# Tuning a nanobody against an IrrE N-terminal-like domain

The target, an IrrE N-terminal-like domain-containing protein from Gammaproteobacteria: MIYIEGGTKTQRALSKELYYFCSQELAIKKQIDIDLKIQDIENAQAWTDHEGEGKFYIDIEKDLSSDQFITAFCHEMIHVIQHLRDKPISEKEAYQMESGLSEQFKLLNKN

The starting nanobody binder, numbered sequentially along its chain: QVQLQESGGGLVQAGGSLRLSCAASGNISSYKIKGWYRQAPGKEREFVAAIFTYDVTAYADSVKGRFTISRDNAKNTVYLQMNSLKPEDTAVYYCASGFGLYWGQGTQVTVSS

Every structure and outcome here comes from computational prediction of the binding interface, not from measurement.

## Design 1: I33→A

Binder I33, in CDR1, rests against target E25 and L26. Would I33→A disrupt binding?

Prediction: No, it enhances binding, and this becomes the running best. A33 only grazes target E25, and binder A58 loses its packing on target M97. Fewer contacts do not explain the gain, though a smaller side chain may relieve crowding.

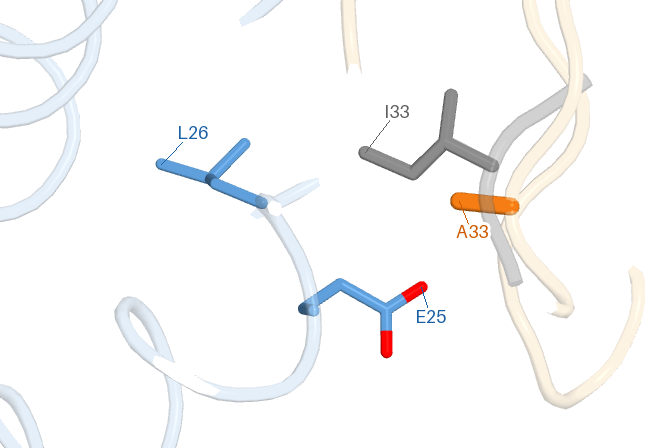
I33→A beside target E25 and L26, with the old side chain gray, the new one orange and target residues blue. Each close-up shows one of several predicted models, with close polar atoms joined by dashes; the text counts only contacts that most of the models share.

## Design 2: T53→S and L101→A

Binder T53, in CDR2, hydrogen-bonds to target E25, while binder L101, in CDR3, lies against target K29 and R85. Could shrinking both give a tighter hold?

Prediction: No, a looser hold, with no reliable pose. Serine keeps threonine's hydroxyl but lacks its methyl, and alanine has little of leucine's reach. Either loss could matter, and neither substitution is kept.

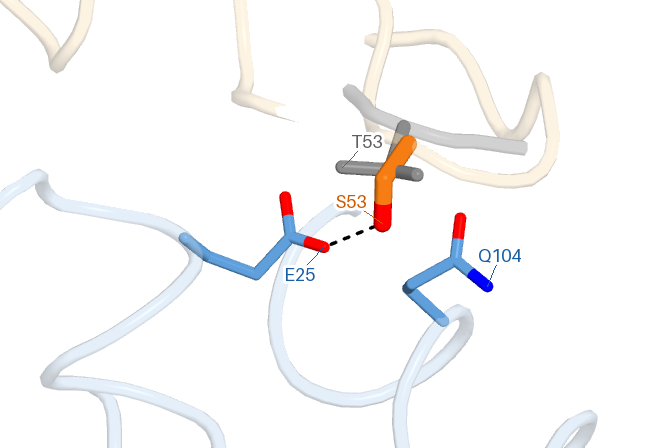
T53→S with target E25 and Q104.

## Design 3: T53→G and Y59→H

Consider replacing binder T53, with its hydrogen bonds to target E25, and CDR2 neighbor Y59, which brushes target Q96. Does this raise, lower or preserve binding?

Prediction: It lowers binding sharply, and the model cannot place the binder with confidence. Glycine removes the hydroxyl and may loosen the loop, although H59 could share the blame.

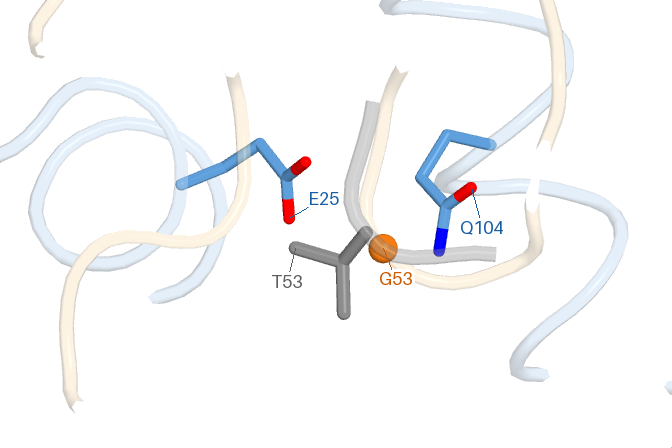
T53→G with target E25 and Q104.

## Design 4: Y31→Q

Binder Y31, in CDR1, leans on target A27 and K29 and hydrogen-bonds to the latter. Can Y31→Q be regarded as beneficial?

Prediction: Yes, it is beneficial, and it joins the running best. Q31 merely skims target K29. Elsewhere, binder Y37 settles against target K87 and binder D61 gains a backbone hydrogen bond with target Q96, while binder F99 eases off target I81. Removing the ring may let the binder sit more favorably.

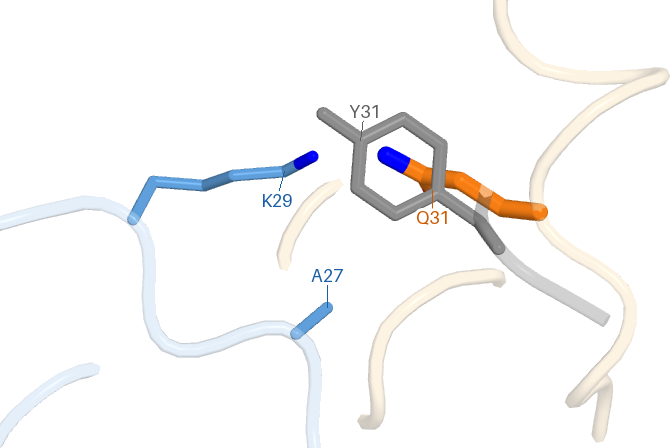
Y31→Q with target A27 and K29.

## Design 5: D55→G and L101→E

Binder D55, in CDR2, hardly meets target Q104, and binder L101 lies against target K29 and R85. Would these substitutions disrupt binding?

Prediction: No, they enhance binding, and both are carried forward. E101 keeps leucine's contacts and adds a salt bridge to target K29. G55 stays peripheral, and binder Y37 loses its packing on target K87. An acid between basic residues plausibly helps, but its effect is not separated from the glycine's.

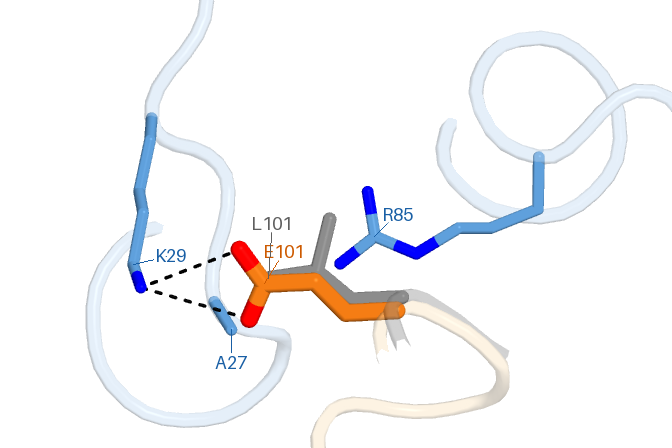
L101→E with target A27, K29 and R85.

## Design 6: V56→Q and F99→D

Binder V56, in CDR2, sits on target G100, E103 and Q104. Binder F99, in CDR3, presses against target L26, I81 and M97. Could polar replacements tighten the hold?

Prediction: No, the hold is much looser, and no dependable pose emerges. Burying aspartate among hydrophobic side chains is probably costly, though Q56 may also fit poorly.

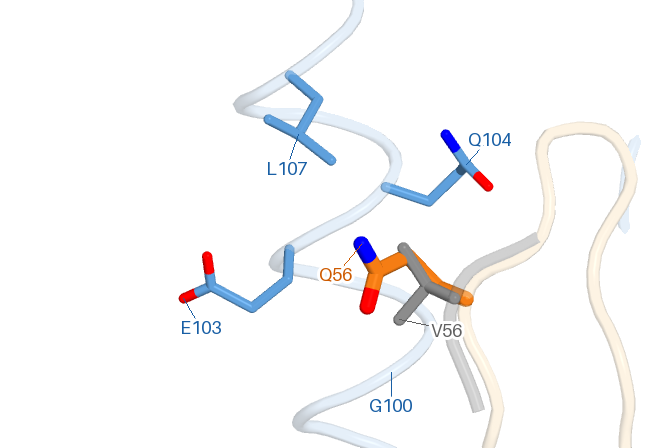
V56→Q with target G100, E103, Q104 and L107.

## Design 7: Y54→R

Consider Y54→R in CDR2. The tyrosine lies along target Q104 and L108, with a backbone hydrogen bond to Q104. Does arginine raise, lower or preserve binding?

Prediction: It preserves binding, so the running best keeps tyrosine. R54 makes the same contacts, suggesting that its long stem can stand in for the ring.

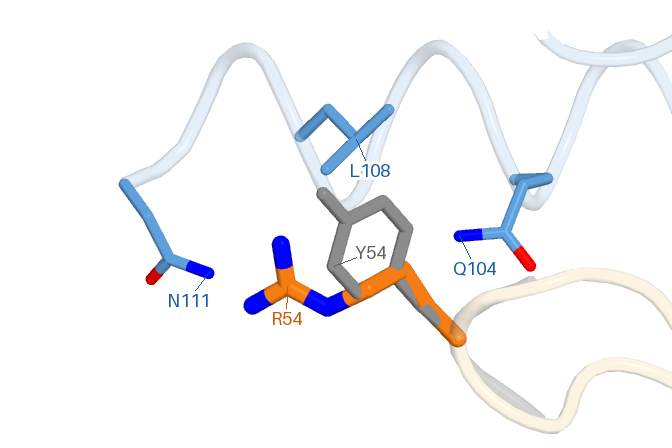
Y54→R with target Q104, L108 and N111.

## Design 8: F99→H

Binder F99 covers the hydrophobic patch formed by target L26, I81 and M97. Can F99→H be regarded as beneficial?

Prediction: No, it is detrimental. H99 retains target L26 and M97 and gains a backbone hydrogen bond with R85, but no longer reaches I81. Binder E101 also stops packing on target R85. A smaller, more polar ring seems less suited to this patch.

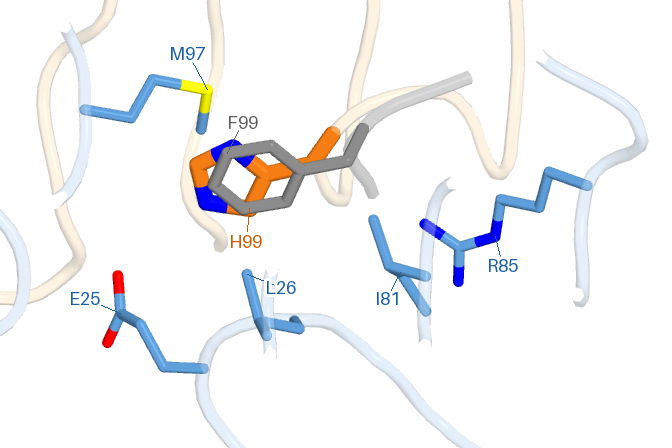
F99→H with target E25, L26, I81, R85 and M97.

## Design 9: F52→L

Binder F52, in CDR2, nestles against target E25, G100, L101 and Q104. Would F52→L disrupt binding?

Prediction: No, binding looks undisturbed, and the running best is unchanged. L52 meets the same partners, while binder A50 and A58 close onto target M97. Hydrophobic bulk appears sufficient here without an aromatic ring.

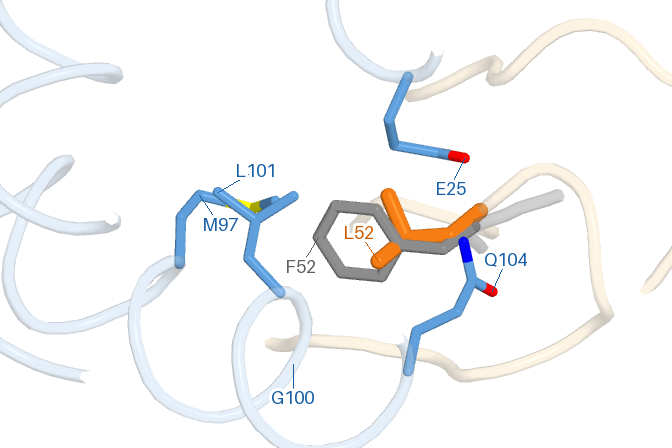
F52→L with target E25, M97, G100, L101 and Q104.

## Design 10: G55→R and G98→Y

Binder G55 just grazes target Q104, and binder G98, in CDR3, has a backbone hydrogen bond with target R85. Could larger side chains give a tighter hold?

Prediction: No, a far looser hold, with an uncertain pose. Tyrosine may lack room so close to the target, or either loop may need glycine's flexibility.

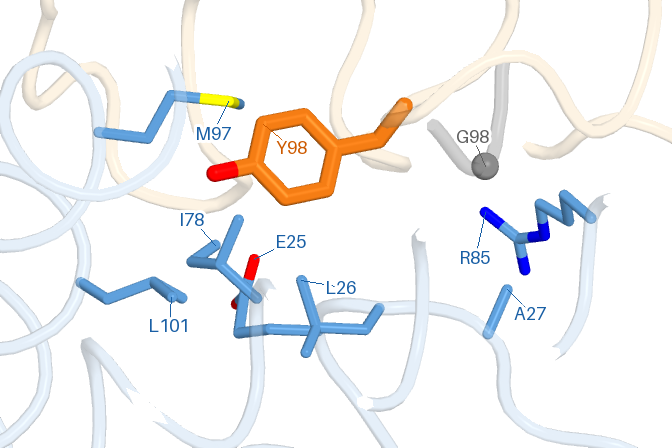
G98→Y with target E25, L26, A27, I78, R85, M97 and L101.

## Design 11: A58→I and F99→I

Consider isoleucine at both positions. Binder A58, in CDR2, lightly touches target Q96 and M97, while binder F99 covers target L26, I81 and M97. Is binding raised, lowered or preserved?

Prediction: It is lowered. I58 packs against target M97, I99 keeps the ring's partners, and binder E101 gains a salt bridge to target R85. However, binder Y37 loses its hydrogen bonds to target K87 and E93, as does binder D61 to Q96. The binder may be shifting at the expense of its framework contacts.

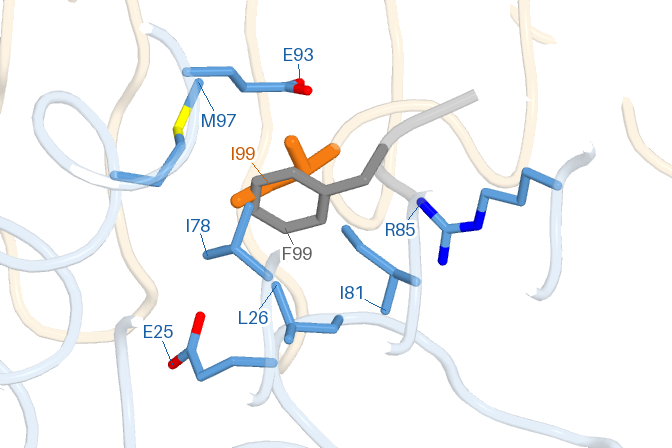
F99→I with target E25, L26, I78, I81, R85, E93 and M97.

## Design 12: T57→H and F99→L

Binder T57, in CDR2, skims target G100, and binder F99 occupies the hydrophobic patch. Can these substitutions be regarded as beneficial?

Prediction: No, they are strongly detrimental. H57 remains marginal. L99 keeps target L26 and M97 and gains a backbone hydrogen bond with K87, but loses I81. Poorer filling of the patch is a plausible cause, though the substitutions are not separated.

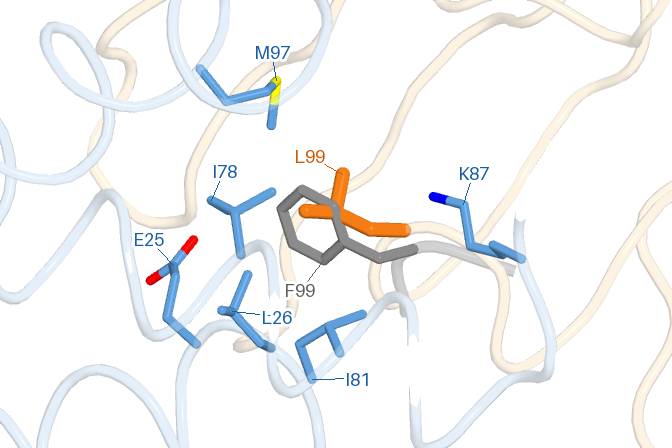
F99→L with target E25, L26, I78, I81, K87 and M97.

## Design 13: F99→I

Here only binder F99, against target L26, I81 and M97, changes. Would F99→I disrupt binding?

Prediction: Yes, severely. I99 loses target I81 despite gaining a backbone hydrogen bond with R85, and binder E101 stops packing on R85. Hydrophobicity alone seems unable to replace the ring's size and flat shape. The milder loss in design 11 hints that I58 partly compensates.

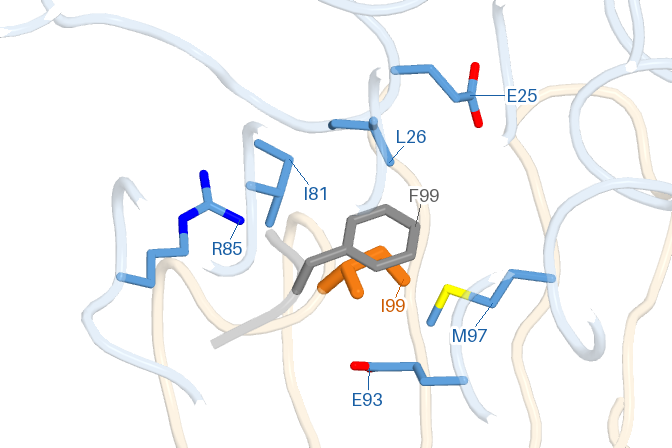
F99→I with target E25, L26, I81, R85, E93 and M97.

## Design 14: S30→G and G100→W

Binder S30, in CDR1, has no lasting target contact, and binder G100, in CDR3, scarcely reaches target R85. Could these substitutions tighten the hold?

Prediction: Yes, a tighter hold, and both enter the running best. W100 spreads across target I81, Q82, K87, E93 and M97, and binder F99 gains a backbone hydrogen bond with target R85. Binder Y37 and D61 lose their hydrogen bonds to the target. G30 still makes no steady contact, so the broad indole ring is the likelier contributor, although it is not tested alone.

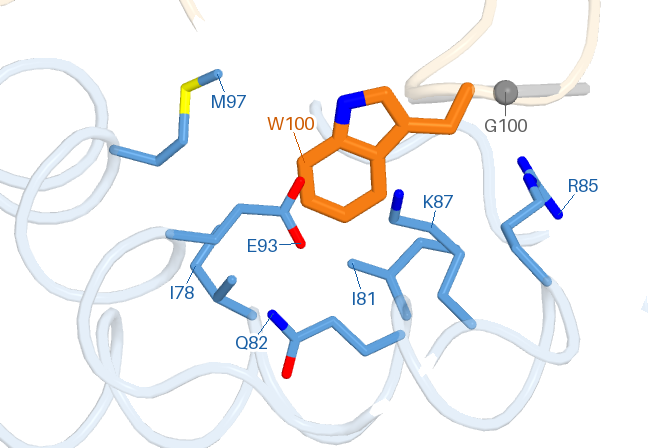
G100→W with target I78, I81, Q82, R85, K87, E93 and M97.

## Design 15: F52→Y and F99→V

Consider changing binder F52, now against target E25, G100 and L101, together with binder F99, now against target L26 and M97. Does binding rise, fall or hold steady?

Prediction: It falls steeply, leaving no trustworthy pose. Valine probably underfills the hydrophobic patch, and tyrosine's hydroxyl may be hard to accommodate.

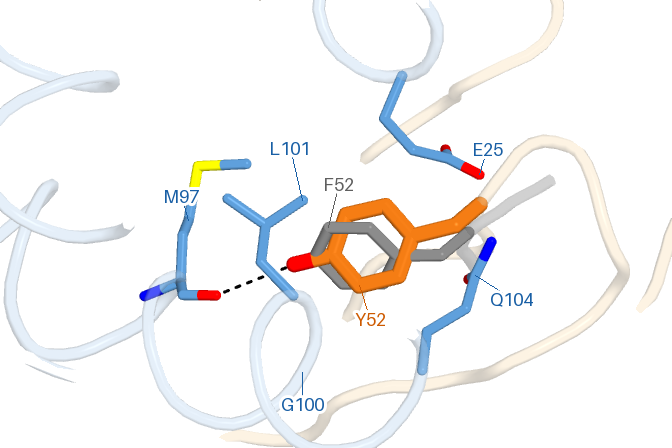
F52→Y with target E25, M97, G100, L101 and Q104.

## Design 16: F99→L

Binder F99 contacts target L26 and M97, with a backbone hydrogen bond to R85. With binder W100 alongside, can F99→L be regarded as beneficial?

Prediction: No, it is highly detrimental. L99 retains only target M97, and binder E101 loses its packing on target R85. The neighboring tryptophan apparently cannot cover for the missing phenyl ring.

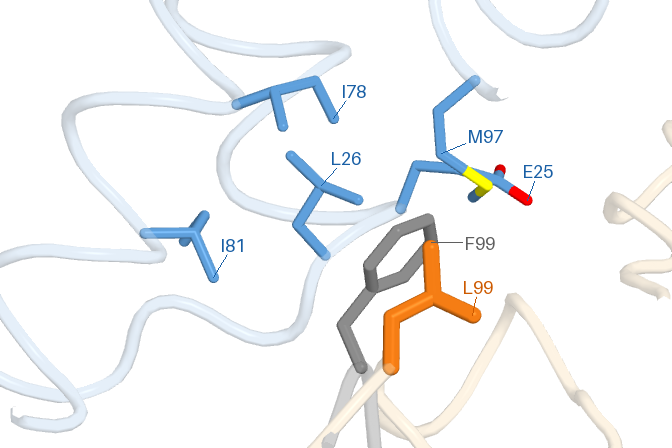
F99→L with target E25, L26, I78, I81 and M97.

## Design 17: Y54→N and W100→Y

Binder Y54 lies on target Q104 and L108, while binder W100 spans target I81, Q82, K87, E93 and M97. Would these substitutions disrupt binding?

Prediction: Yes, markedly. N54 keeps target Q104 but falls short of L108. Y100 hydrogen-bonds to target E93 yet loses M97, and binder R45 ends up near the like-charged target K87. Reduced hydrophobic contact at either site could be responsible.

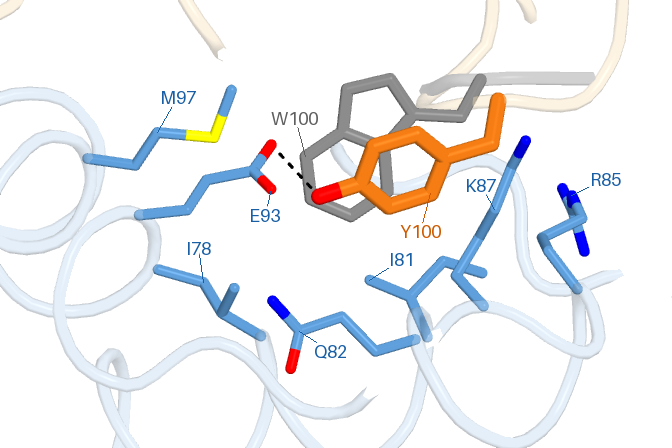
W100→Y with target I78, I81, Q82, R85, K87, E93 and M97.

## Design 18: F52→W and F99→L

Binder F52 meets target E25, G100 and L101, and binder F99 meets target L26 and M97. Could enlarging the first and shrinking the second tighten the hold?

Prediction: No, the hold is far looser, and the pose is unresolved. F99→L alone already carries a large predicted penalty but still yields a pose, so W52 may add crowding.

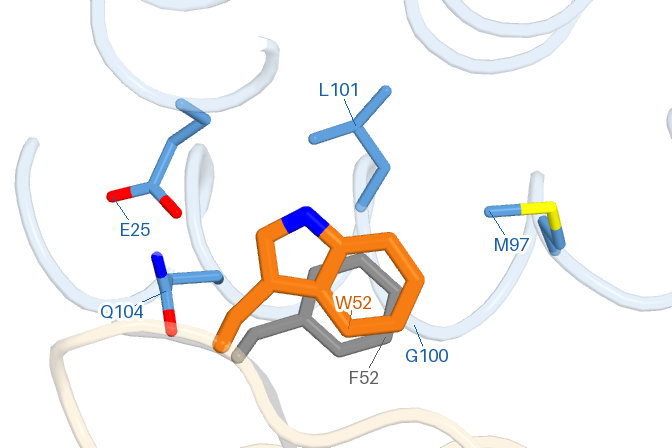
F52→W with target E25, M97, G100, L101 and Q104.

## The best design

Design 14 is the overall best, carrying S30→G, Y31→Q, I33→A, D55→G, G100→W and L101→E. Its modelled interface is confident, and its predicted binding is far better than the starting nanobody's.

Its sequence: QVQLQESGGGLVQAGGSLRLSCAASGNISGQKAKGWYRQAPGKEREFVAAIFTYGVTAYADSVKGRFTISRDNAKNTVYLQMNSLKPEDTAVYYCASGFWEYWGQGTQVTVSS

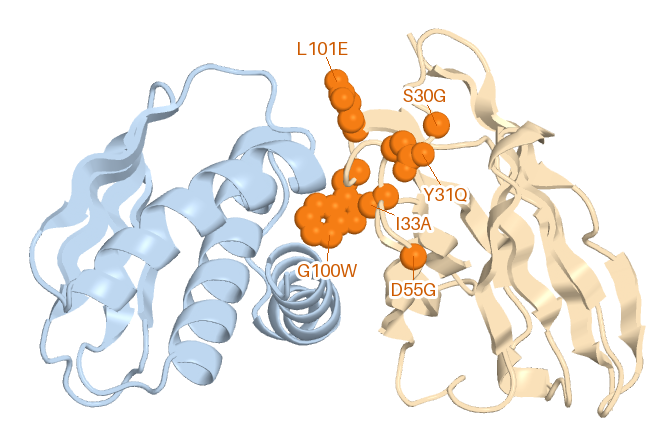
The final complex, with the target pale blue, the binder pale orange and side chains that differ from the start as orange spheres.

## What this target wants

In CDR3, the predictions favor phenylalanine at binder 99, against target L26 and M97. Beside it, they favor tryptophan at 100, reaching target I81 and M97, and glutamate at 101, pairing with target K29 and R85, though each arrives with a second substitution. Binder G98 makes a backbone hydrogen bond with target R85.

In CDR2, they favor phenylalanine or leucine at binder 52, threonine at 53 for hydrogen bonding to target E25, and tyrosine or arginine at 54 to reach target L108. Binder V56 rests on the same target helix, while binder F47 and A50 cover target M97. In CDR1, glutamine at 31 and alanine at 33 fare better than the bulkier originals.

The clearest thing to avoid is replacing binder F99, since every alternative tried comes with weaker predicted binding. Paired substitutions also caution, less firmly, against shrinking binder T53, Y54 or W100, enlarging F52, G55 or G98, or making V56 polar.